Stepwise redesign of an antibody Fv against a YbaK/aminoacyl-tRNA synthetase-associated domain

The target was a YbaK/aminoacyl-tRNA synthetase-associated domain-containing protein from Pseudomonadota; the sequence used may be one domain of it.

Target sequence: MAADVFDQLVALLNDAKAKFRVIEHEAEGRSEAISAIRGNRPDQAAKAMVLDVRGGGAGKRHVLAILPGNRKLDFTAVANLFEARKCGFASPDTAQELTGCVMGSVPPFSLNPALAIVVEEDLLGNDTLFFNAGRLDRSMELDTKDWLAVARPRIAKIAA

The starting design was an antibody Fv, made of a heavy-chain (VH) and a light-chain (VL) variable domain, each numbered sequentially from its first residue.

Starting design: VH: EVQLVESGGGLMRPGGSLKLSCAASGFTFSSYDMSWVRQTPEKRLEWVAYIFGGVSLKYYADTEKGRFTISRDNAKNTLYLQLSSLKIEDTAMYYCVRLLGTWDFSRYWGQGTSVTVSS VL: DIKMTQSPSSMYASLGERVTFTCKASQDVSFFVSWFQQRPGKSPKTLIYRAQMLSDGVPSRFSGSGSGQDYSLTISSLEYEDMGVYFCLQEFGFGYTFGGGTKLELK

Co-folded model of the target and the binder:
């Protein structure tokens, strides 16, 4: 990474003229705890999880899955979406390599062309989304329509 | 087999209106984003408009804002582009394009429908 | 607007040669770049998306690379069917702009 992920996100969102604000806070990466610190509902949090997807016609690839902070991933649904046999979490080392972020700070954006991004459709019922923005002590509130325009995710049912 | 068939093009005078259609088949239309792209007589490609599959959002190129309207009818598997206040500069081949988020923004292009604007 | 500059407007190559097309963006567009092929008389066809990802059904002799402002498309061994015009597109946000194209002609 030539620049800090947080700095890249700010530049990306400003260039897109997105409606967002930066929230500074004490370092926290756990979904429930950070929602309390930011003062958002858990279902407004965009939880980002790096997955291994492999087998079948899919080969081996990685996916960034985005879902409400209070929901759990349906691994079978993700595997089916990619016509794969298996889906599981990527290792922390692999996730950090792919995203440039420490665990808990991964934003709901793919800044890596090899990392496909998919979002749980229920997250899109929120007017704005909250997430850690590449740092454990920085978050953003971002207009959901602007997030869709910039992140360009595939929309699916991936939450249990 | 995926098919995108555009229609509704023709010869128009400046200030006129047309509605272009794109009939889609061979895939679950409502699951895909759609776009219109045009190719000028000089062979330049220009993006016109984008509409999401999963949500009710639309985006337009700055030069077409306010004159064109993109829409879709998921029950009829049809994408539309309403062209209004036509200018000579809108002369082009108009292509319907199927997109799939960050996987493939321009995976499949239709055959095009021709719009000519002249006095 | 983000300008995409493709140069030259025409290239000549022999069958079996390695061919590289280039595009320069007027600003950093991350990796939001796609490449298209337009054969004579046909609609455009997507080859590469997100700078380096091969679209379904595209032969493995095609590859993409680049980051920031500089992007390229390579054909490892030119085949007759590869003749046509090649366009790049930046998709940073929703400010989509195409390059002017590079025509590939047989030597």
């Amino acid at each position: 990474m030539a620049a800090d992920v947080f700095d890249q996100l700010v530049a990306l969102l400003n260039d897109a003229k997105a409606k967002f604000r930066v929230i500074e806070h004490e370092a926290e990466g756990r979904s429930e705890a950070i929602s309390a610190i930011r003062g958002n509902r858990p279902d407004q949090a965009a939880k980002a999880m790096v997955l291994d997807v492999r087998g079948g016609g899919a080969g081996k690839r990685h996916v960034l899955a985005i879902l409400p902070g209070n929901r759990k991933l349906d691994f079978t649904a993700v595997a089916n979406l990619f016509e794969a046999r298996k889906c599981g979490f990527a290792s922390p080392d692999t996730a950090q390599e792919l995203t440039g972020c420490v665990m808990g700070s991964v934003p709901p954006f793919s800044l890596n062309p090899a990392l496909a991004i998919v979002v749980e459709e229920d997250l899109l019922g929120n007017d704005t989304l909250f997430f850690n923005a590449g740092r454990l002590d920085r978050s953003m509130e971002l207009d959901t329509k602007d997030w869709l325009a910039v992140a360009r995710p595939r929309i699916a049912k991936i939450a249990a | 087999e995926v098919q995108l068939v555009e229609s509704g093009g023709g010869l128009m005078r400046p200030g006129g209106s047309l509605k272009l259609s794109c009939a889609a088949s061979g895939f679950t239309f409502s699951s895909y984003d759609m776009s219109w792209v045009r190719q000028t007589p000089e062979k330049r490609l220009e993006w016109v408009a984008y509409i999401f599959g999963g949500v009710s959002l639309k985006y337009y190129a700055d030069t077409e804002k306010g004159r064109f309207t993109i829409s879709r009818d998921n029950a009829k598997n049809t994408l539309y582009l309403q062209l209004s206040s036509l200018k000579i500069e809108d002369t082009a081949m108009y292509y319907c394009v199927r997109l799939l988020g960050t996987w493939d923004f321009s995976r499949y292009w239709g055959q095009g429908t021709s719009v000519t604007v002249s006095s | 607007d983000i300008k995409m500059t493709q140069s030259p407007s025409s290239m000549y190559a022999s069958l079996g040669e390695r061919v590289t097309f280039t595009c320069k963006a007027s600003q950093d567009v991350s990796f939001f770049v796609s490449w298209f092929q337009q054969r004579p008389g046909k609609s455009p066809k997507t080859l590469i998306y997100r700078a380096q990802m091969l679209s379904d059904g595209v032969p493995s002799r095609f590859s993409g690379s680049g980051s920031g402002q500089d992007y390229s498309l390579t054909i490892s061994s030119l085949e007759y069917e590869d003749m046509g015009v090649y366009f790049c597109l930046q998709e940073f946000g929703f400010g989509y702009t195409f390059g002017g194209g590079t025509k590939l002609e047989l030597k």

In the modelled complex, the Fv sat over a target surface built from the loop Ser110 to Ala116, the helix residues Leu12 and Asp15, the helix end at Lys145 to Ala151, and the strand and loop around Arg152. VH Tyr50, Thr102 and VL Tyr96 gathered around target Arg152, while VH Phe52 lay against target Leu148. On the VL side, Phe31, Arg50, Gln52 and Met53 covered the target loop at Pro113, and Phe92 reached Leu12 and Asp15. All structures were computed models, and whether a change helped or hurt binding was likewise a computational prediction that no experiment has confirmed. Each mutant was compared with the parent sequence, meaning the best design up to that point.

1. The first mutant carried two changes, isoleucine in place of VH Phe52 and methionine in place of VL Phe31. It was a far poorer predicted binder, and the parent sequence was kept. In the parent, VH Phe52 in CDR-H2 packed against target Leu148, and VL Phe31 in CDR-L1 covered target Leu111, Asn112 and Pro113. The mutant could not be placed reliably on the target. Both changes removed an aromatic ring, which may have mattered, but the pair could not show which loss counted more.

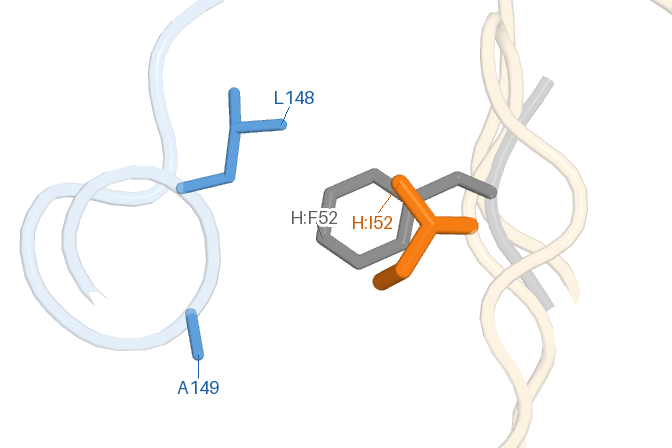
Isoleucine in place of VH Phe52, laid onto the parent's pose, with the old side chain in gray, the new one in orange and target residues Leu148 and Ala149 in blue. These views use one predicted model apiece and draw its polar contacts as dashes; some don't hold up in repeat predictions, and the text doesn't count them.

2. The next mutant had alanine in place of VH Thr102. It ranked higher in silico and became the parent sequence. Residue 102 sits in CDR-H3, where its backbone was paired by hydrogen bonding with the backbone of target Arg152. Alanine kept both that pairing and the packing on Arg152. Nearby, VH Trp103 gained a hydrogen bond to the backbone of Arg152, while VL Arg50 lost one to the backbone of Pro113. The threonine side chain was probably dispensable, since the contact it left behind was made by the backbone.

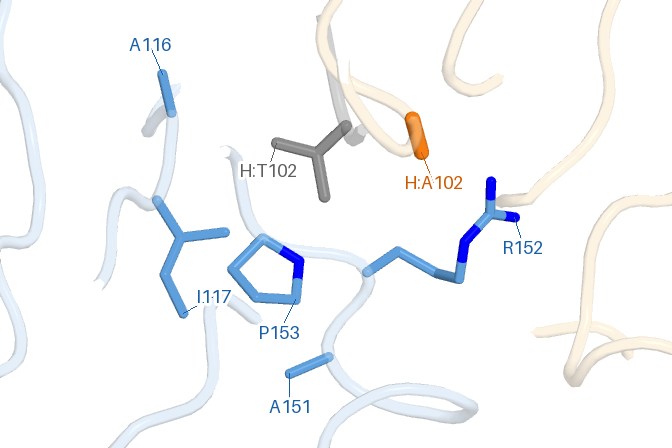
Alanine in place of VH Thr102, with target residues Ala116, Ile117, Ala151, Arg152 and Pro153.

3. Proline was then placed at VL Phe31. This mutant strongly underperformed the parent sequence in silico and was not carried forward. Phe31 had been lying against target Pro113 from CDR-L1; with proline there, the model no longer settled on a dependable pose. A likely reason is that the smaller, non-aromatic side chain could not replace the broad face of phenylalanine.

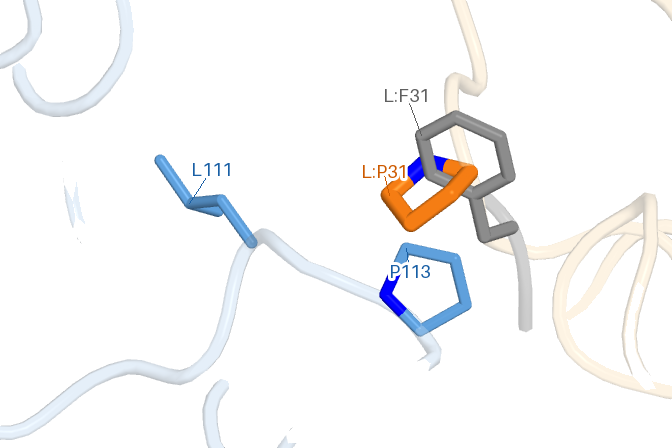
Proline in place of VL Phe31, with target residues Leu111 and Pro113.

4. Glutamate in place of VL Gln52 gave the next mutant, which was predicted to bind far more weakly, so the parent sequence stood. In CDR-L2, glutamine had packed on target Pro113, and glutamate did the same. The listed contacts therefore did not explain the drop. The two side chains are close in size and differ mainly in charge, so the added negative charge is the natural suspect.

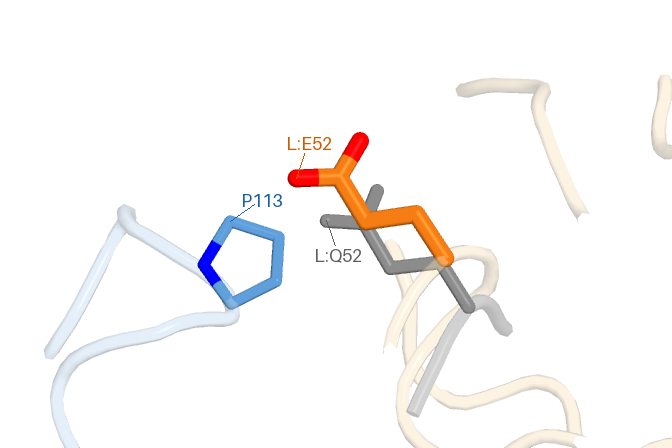
Glutamate in place of VL Gln52, with target residue Pro113.

5. In CDR-H3, leucine in place of VH Gly101 was tested. The mutant ranked far lower, and the parent sequence was retained. Glycine, with no side chain, had offered a backbone hydrogen bond to target Arg152. With leucine, no trustworthy placement on the target was found. The added bulk probably did not fit where the backbone ran so close to the target.

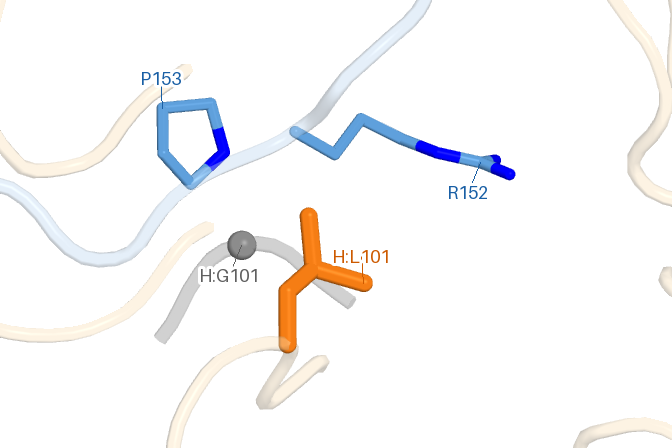
Leucine in place of VH Gly101, with target residues Arg152 and Pro153.

6. The following mutant had proline in place of VH Val55. Its predicted binding was much weaker than that of the parent sequence, which remained in place. Val55, in CDR-H2, had packed on target Leu124, a nonpolar helix residue. The proline version lost a reliable pose. Both side chains are nonpolar, so polarity is unlikely to be the cause; proline's stiffening of the loop is a possible one.

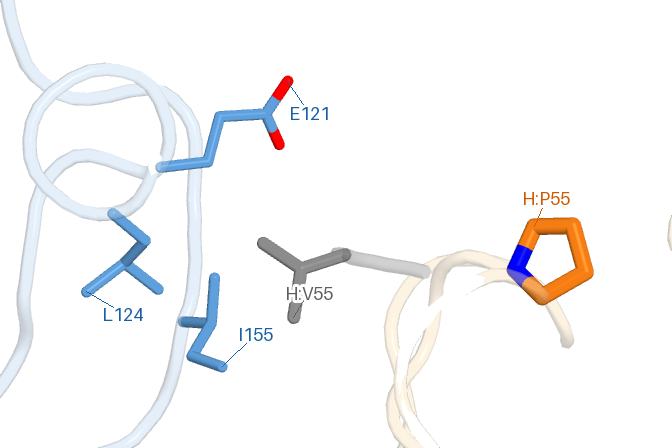
Proline in place of VH Val55, laid onto the parent's pose, with target residues Glu121, Leu124 and Ile155.

7. Isoleucine in place of VH Phe52 was now tried alone, on the newer parent sequence. This mutant too was a far poorer predicted binder and was set aside. Phe52 had been packing on target Leu148 and Ile155, and isoleucine left the complex without a dependable pose. Isoleucine is just as greasy but smaller and not aromatic, which suggests that the ring's size and flat surface were needed here.

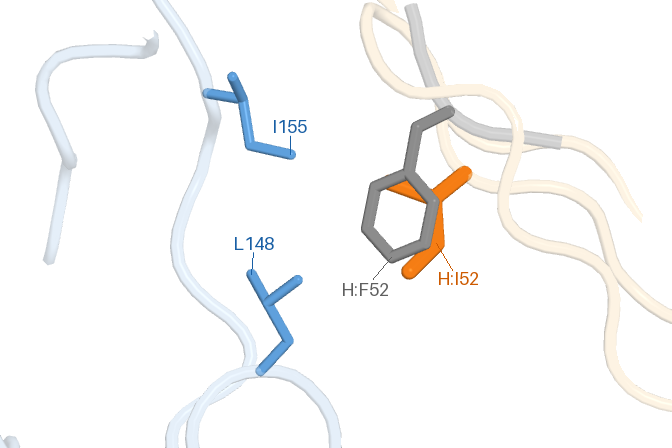
Isoleucine in place of VH Phe52, tested alone, with target residues Leu148 and Ile155.

8. Tyrosine in place of VL Phe32 followed. The mutant outperformed the parent sequence in silico and replaced it. In CDR-L1, Phe32 had packed on target Arg152. Tyrosine kept that contact, and its side chain added hydrogen bonding to the backbone of target Val150 and Ala151. The gain probably came from the extra hydroxyl, which found polar partners while the ring stayed in use.

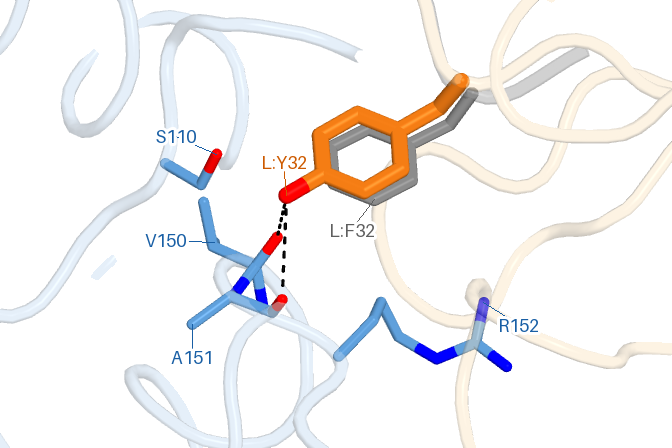
Tyrosine in place of VL Phe32, with target residues Ser110, Val150, Ala151 and Arg152.

9. The next mutant had phenylalanine in place of VL Tyr96. It was predicted to strengthen binding and became the parent sequence. Tyr96, in CDR-L3, had both packed on target Arg152 and hydrogen-bonded to it. Phenylalanine kept only the packing, and VH Trp103 lost its contact with target Pro153. Nothing in the contacts accounts for the improvement, though they suggest that the aromatic ring mattered more at this position than the hydroxyl.

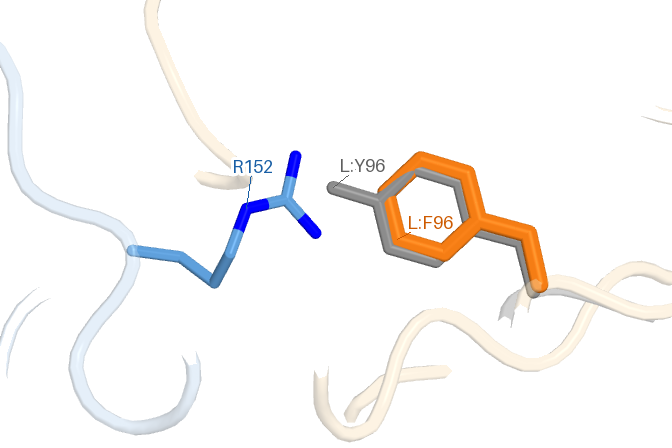
Phenylalanine in place of VL Tyr96, with target residue Arg152.

10. Phenylalanine was also tested in place of VL Arg50. That mutant ranked far below the parent sequence, which was kept. From CDR-L2, the arginine side chain had hydrogen-bonded to the backbone of target Ser110 and packed on Pro113. The phenylalanine mutant had no reliable pose. An inability to hydrogen-bond through its side chain is the likeliest fault.

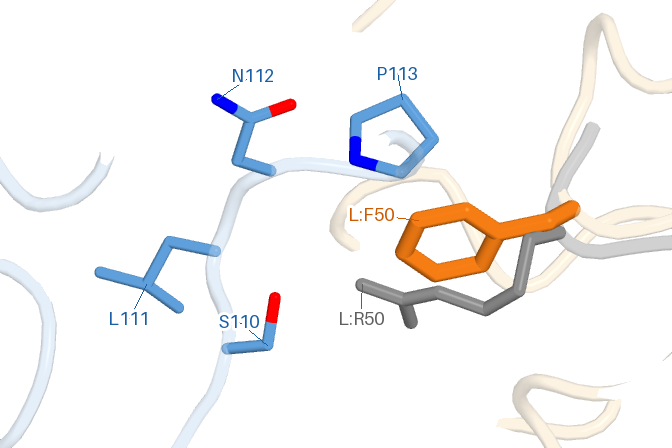
Phenylalanine in place of VL Arg50, with target residues Ser110, Leu111, Asn112 and Pro113.

11. Serine took the same place, VL Arg50, in the following mutant. It was a poorer predicted binder, by a smaller margin than the phenylalanine version, and the parent sequence stayed. Serine still touched target Pro113 but lost the hydrogen bond to the backbone of Ser110. VL Phe31 picked up contacts with target Leu111 and Asn112, which evidently did not make up the difference. Serine is polar but short, so reach probably mattered as well as polarity.

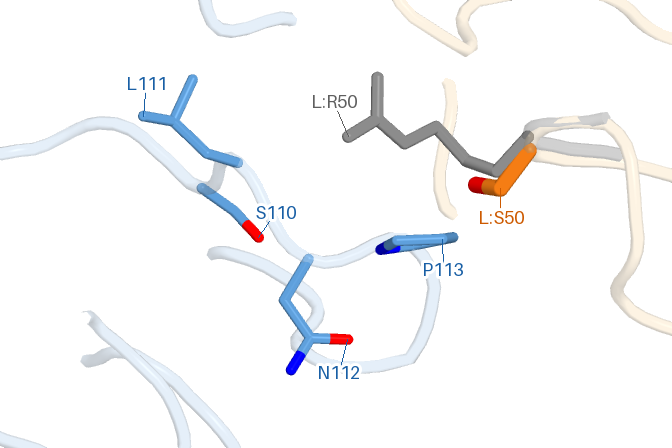
Serine in place of VL Arg50, with target residues Ser110, Leu111, Asn112 and Pro113.

12. In CDR-L3, tyrosine in place of VL Phe92 was examined. The mutant was predicted to bind much more weakly, and the parent sequence was retained. Phe92 had packed on target Leu12, Asp15 and Ala16. Tyrosine held on to Leu12 and Ala16 and gained a hydrogen bond to the backbone of Leu12, but no longer packed on Asp15. VH Gly101 also gained a backbone hydrogen bond to target Arg152. These contacts do not explain so large a fall; at most, they hint that the added hydroxyl was unwelcome in a largely nonpolar patch.

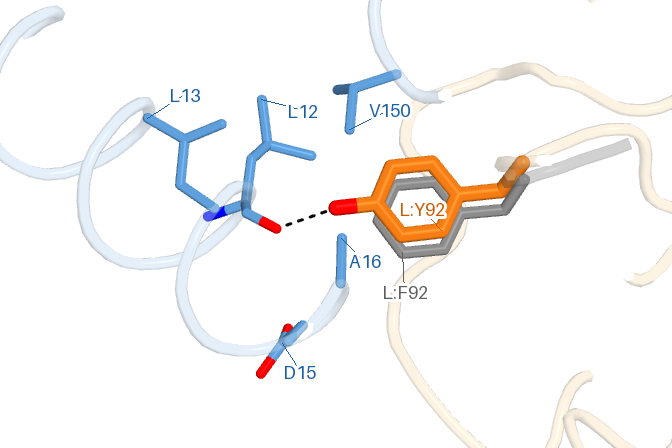
Tyrosine in place of VL Phe92, with target residues Leu12, Leu13, Asp15, Ala16 and Val150.

13. Glutamate in place of VL Phe96 came next. This mutant greatly underperformed the parent sequence in silico and was dropped. Phenylalanine had packed on target Arg152, whereas glutamate formed a salt bridge with it. VH Tyr50 and the backbone of VL Gly93 also gained contacts with Arg152, but VH Trp103 lost its packing on target Pro113 and Leu115. Opposite charge was apparently no substitute for the aromatic surface.

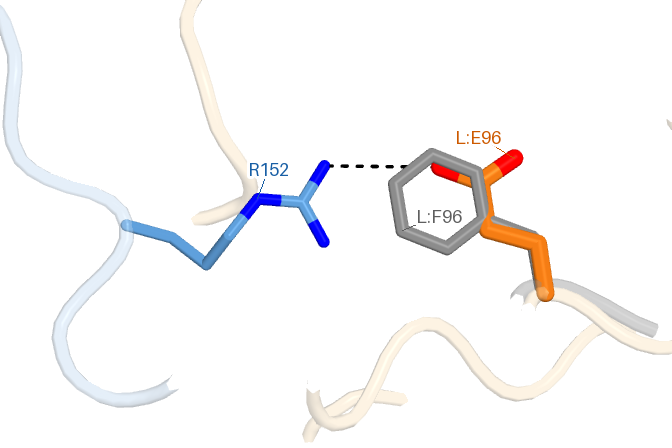
Glutamate in place of VL Phe96, with target residue Arg152.

14. The last mutant combined two changes in CDR-L1, arginine in place of VL Asp28 and histidine in place of VL Ser30. It ranked higher than the parent sequence and replaced it. Asp28 had sat near target Asp15, negative beside negative; arginine instead packed on Asp15 and formed a salt bridge with it. Ser30 had made only marginal contact with target Leu12, whereas histidine packed on Leu12 and Asp15 and hydrogen-bonded to Asp15. Better charge matching is a plausible reason, but the two changes were never separated.

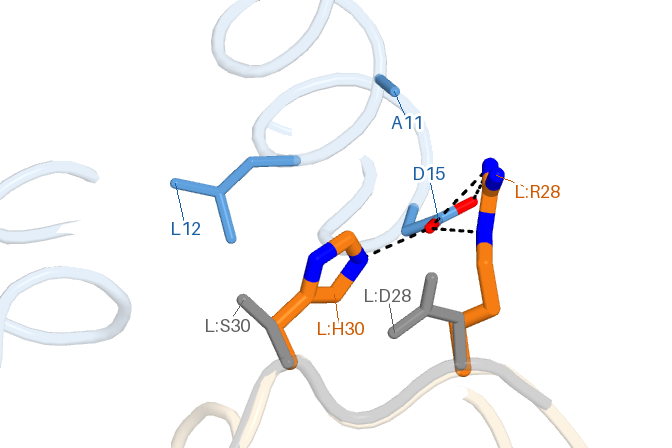
Arginine in place of VL Asp28 and histidine in place of VL Ser30, with target residues Ala11, Leu12 and Asp15.

The mutant from paragraph 14 was the best design overall. It differed from the start by alanine at VH 102, arginine at VL 28, histidine at VL 30, tyrosine at VL 32 and phenylalanine at VL 96. It was a far better predicted binder than the starting design, with a confidently modelled interface.

Final design: VH: EVQLVESGGGLMRPGGSLKLSCAASGFTFSSYDMSWVRQTPEKRLEWVAYIFGGVSLKYYADTEKGRFTISRDNAKNTLYLQLSSLKIEDTAMYYCVRLLGAWDFSRYWGQGTSVTVSS VL: DIKMTQSPSSMYASLGERVTFTCKASQRVHFYVSWFQQRPGKSPKTLIYRAQMLSDGVPSRFSGSGSGQDYSLTISSLEYEDMGVYFCLQEFGFGFTFGGGTKLELK

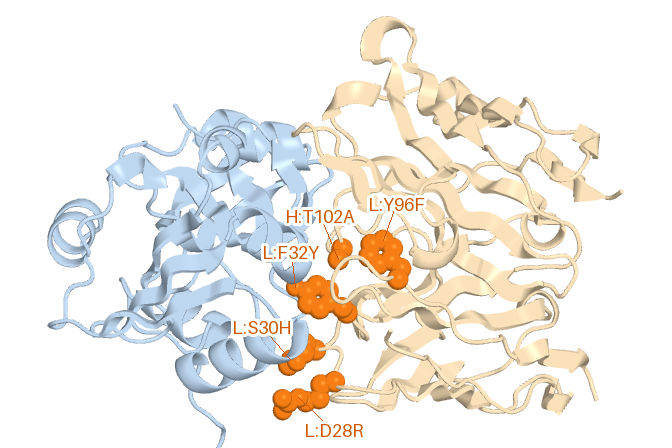
The whole final complex, with the target in pale blue, the binder in pale orange and the side chains that differ from the start as orange spheres.

What this target wants from a binder, as far as the predictions go, is aromatic surface backed by a few well-placed polar groups. They favored phenylalanine at VH 52, against target Leu148 and Ile155, and at VL 31, against Pro113, although methionine at VL 31 was tested only alongside another change. Around target Arg152, they favored a small residue at VH 102, glycine at VH 101, and an aromatic ring without a hydroxyl at VL 96. Tyrosine suited VL 32, where the backbone of Val150 and Ala151 offered hydrogen bonds, but not VL 92, where phenylalanine was preferred. At VL 50, a long side chain able to hydrogen-bond to the backbone of Ser110 did best. Near target Asp15, positive or hydrogen-bonding side chains at VL 28 and 30 looked favorable as a pair. The predictions advised against glutamate at VL 52 and 96, proline at VH 55 and VL 31, and bulk at VH 101.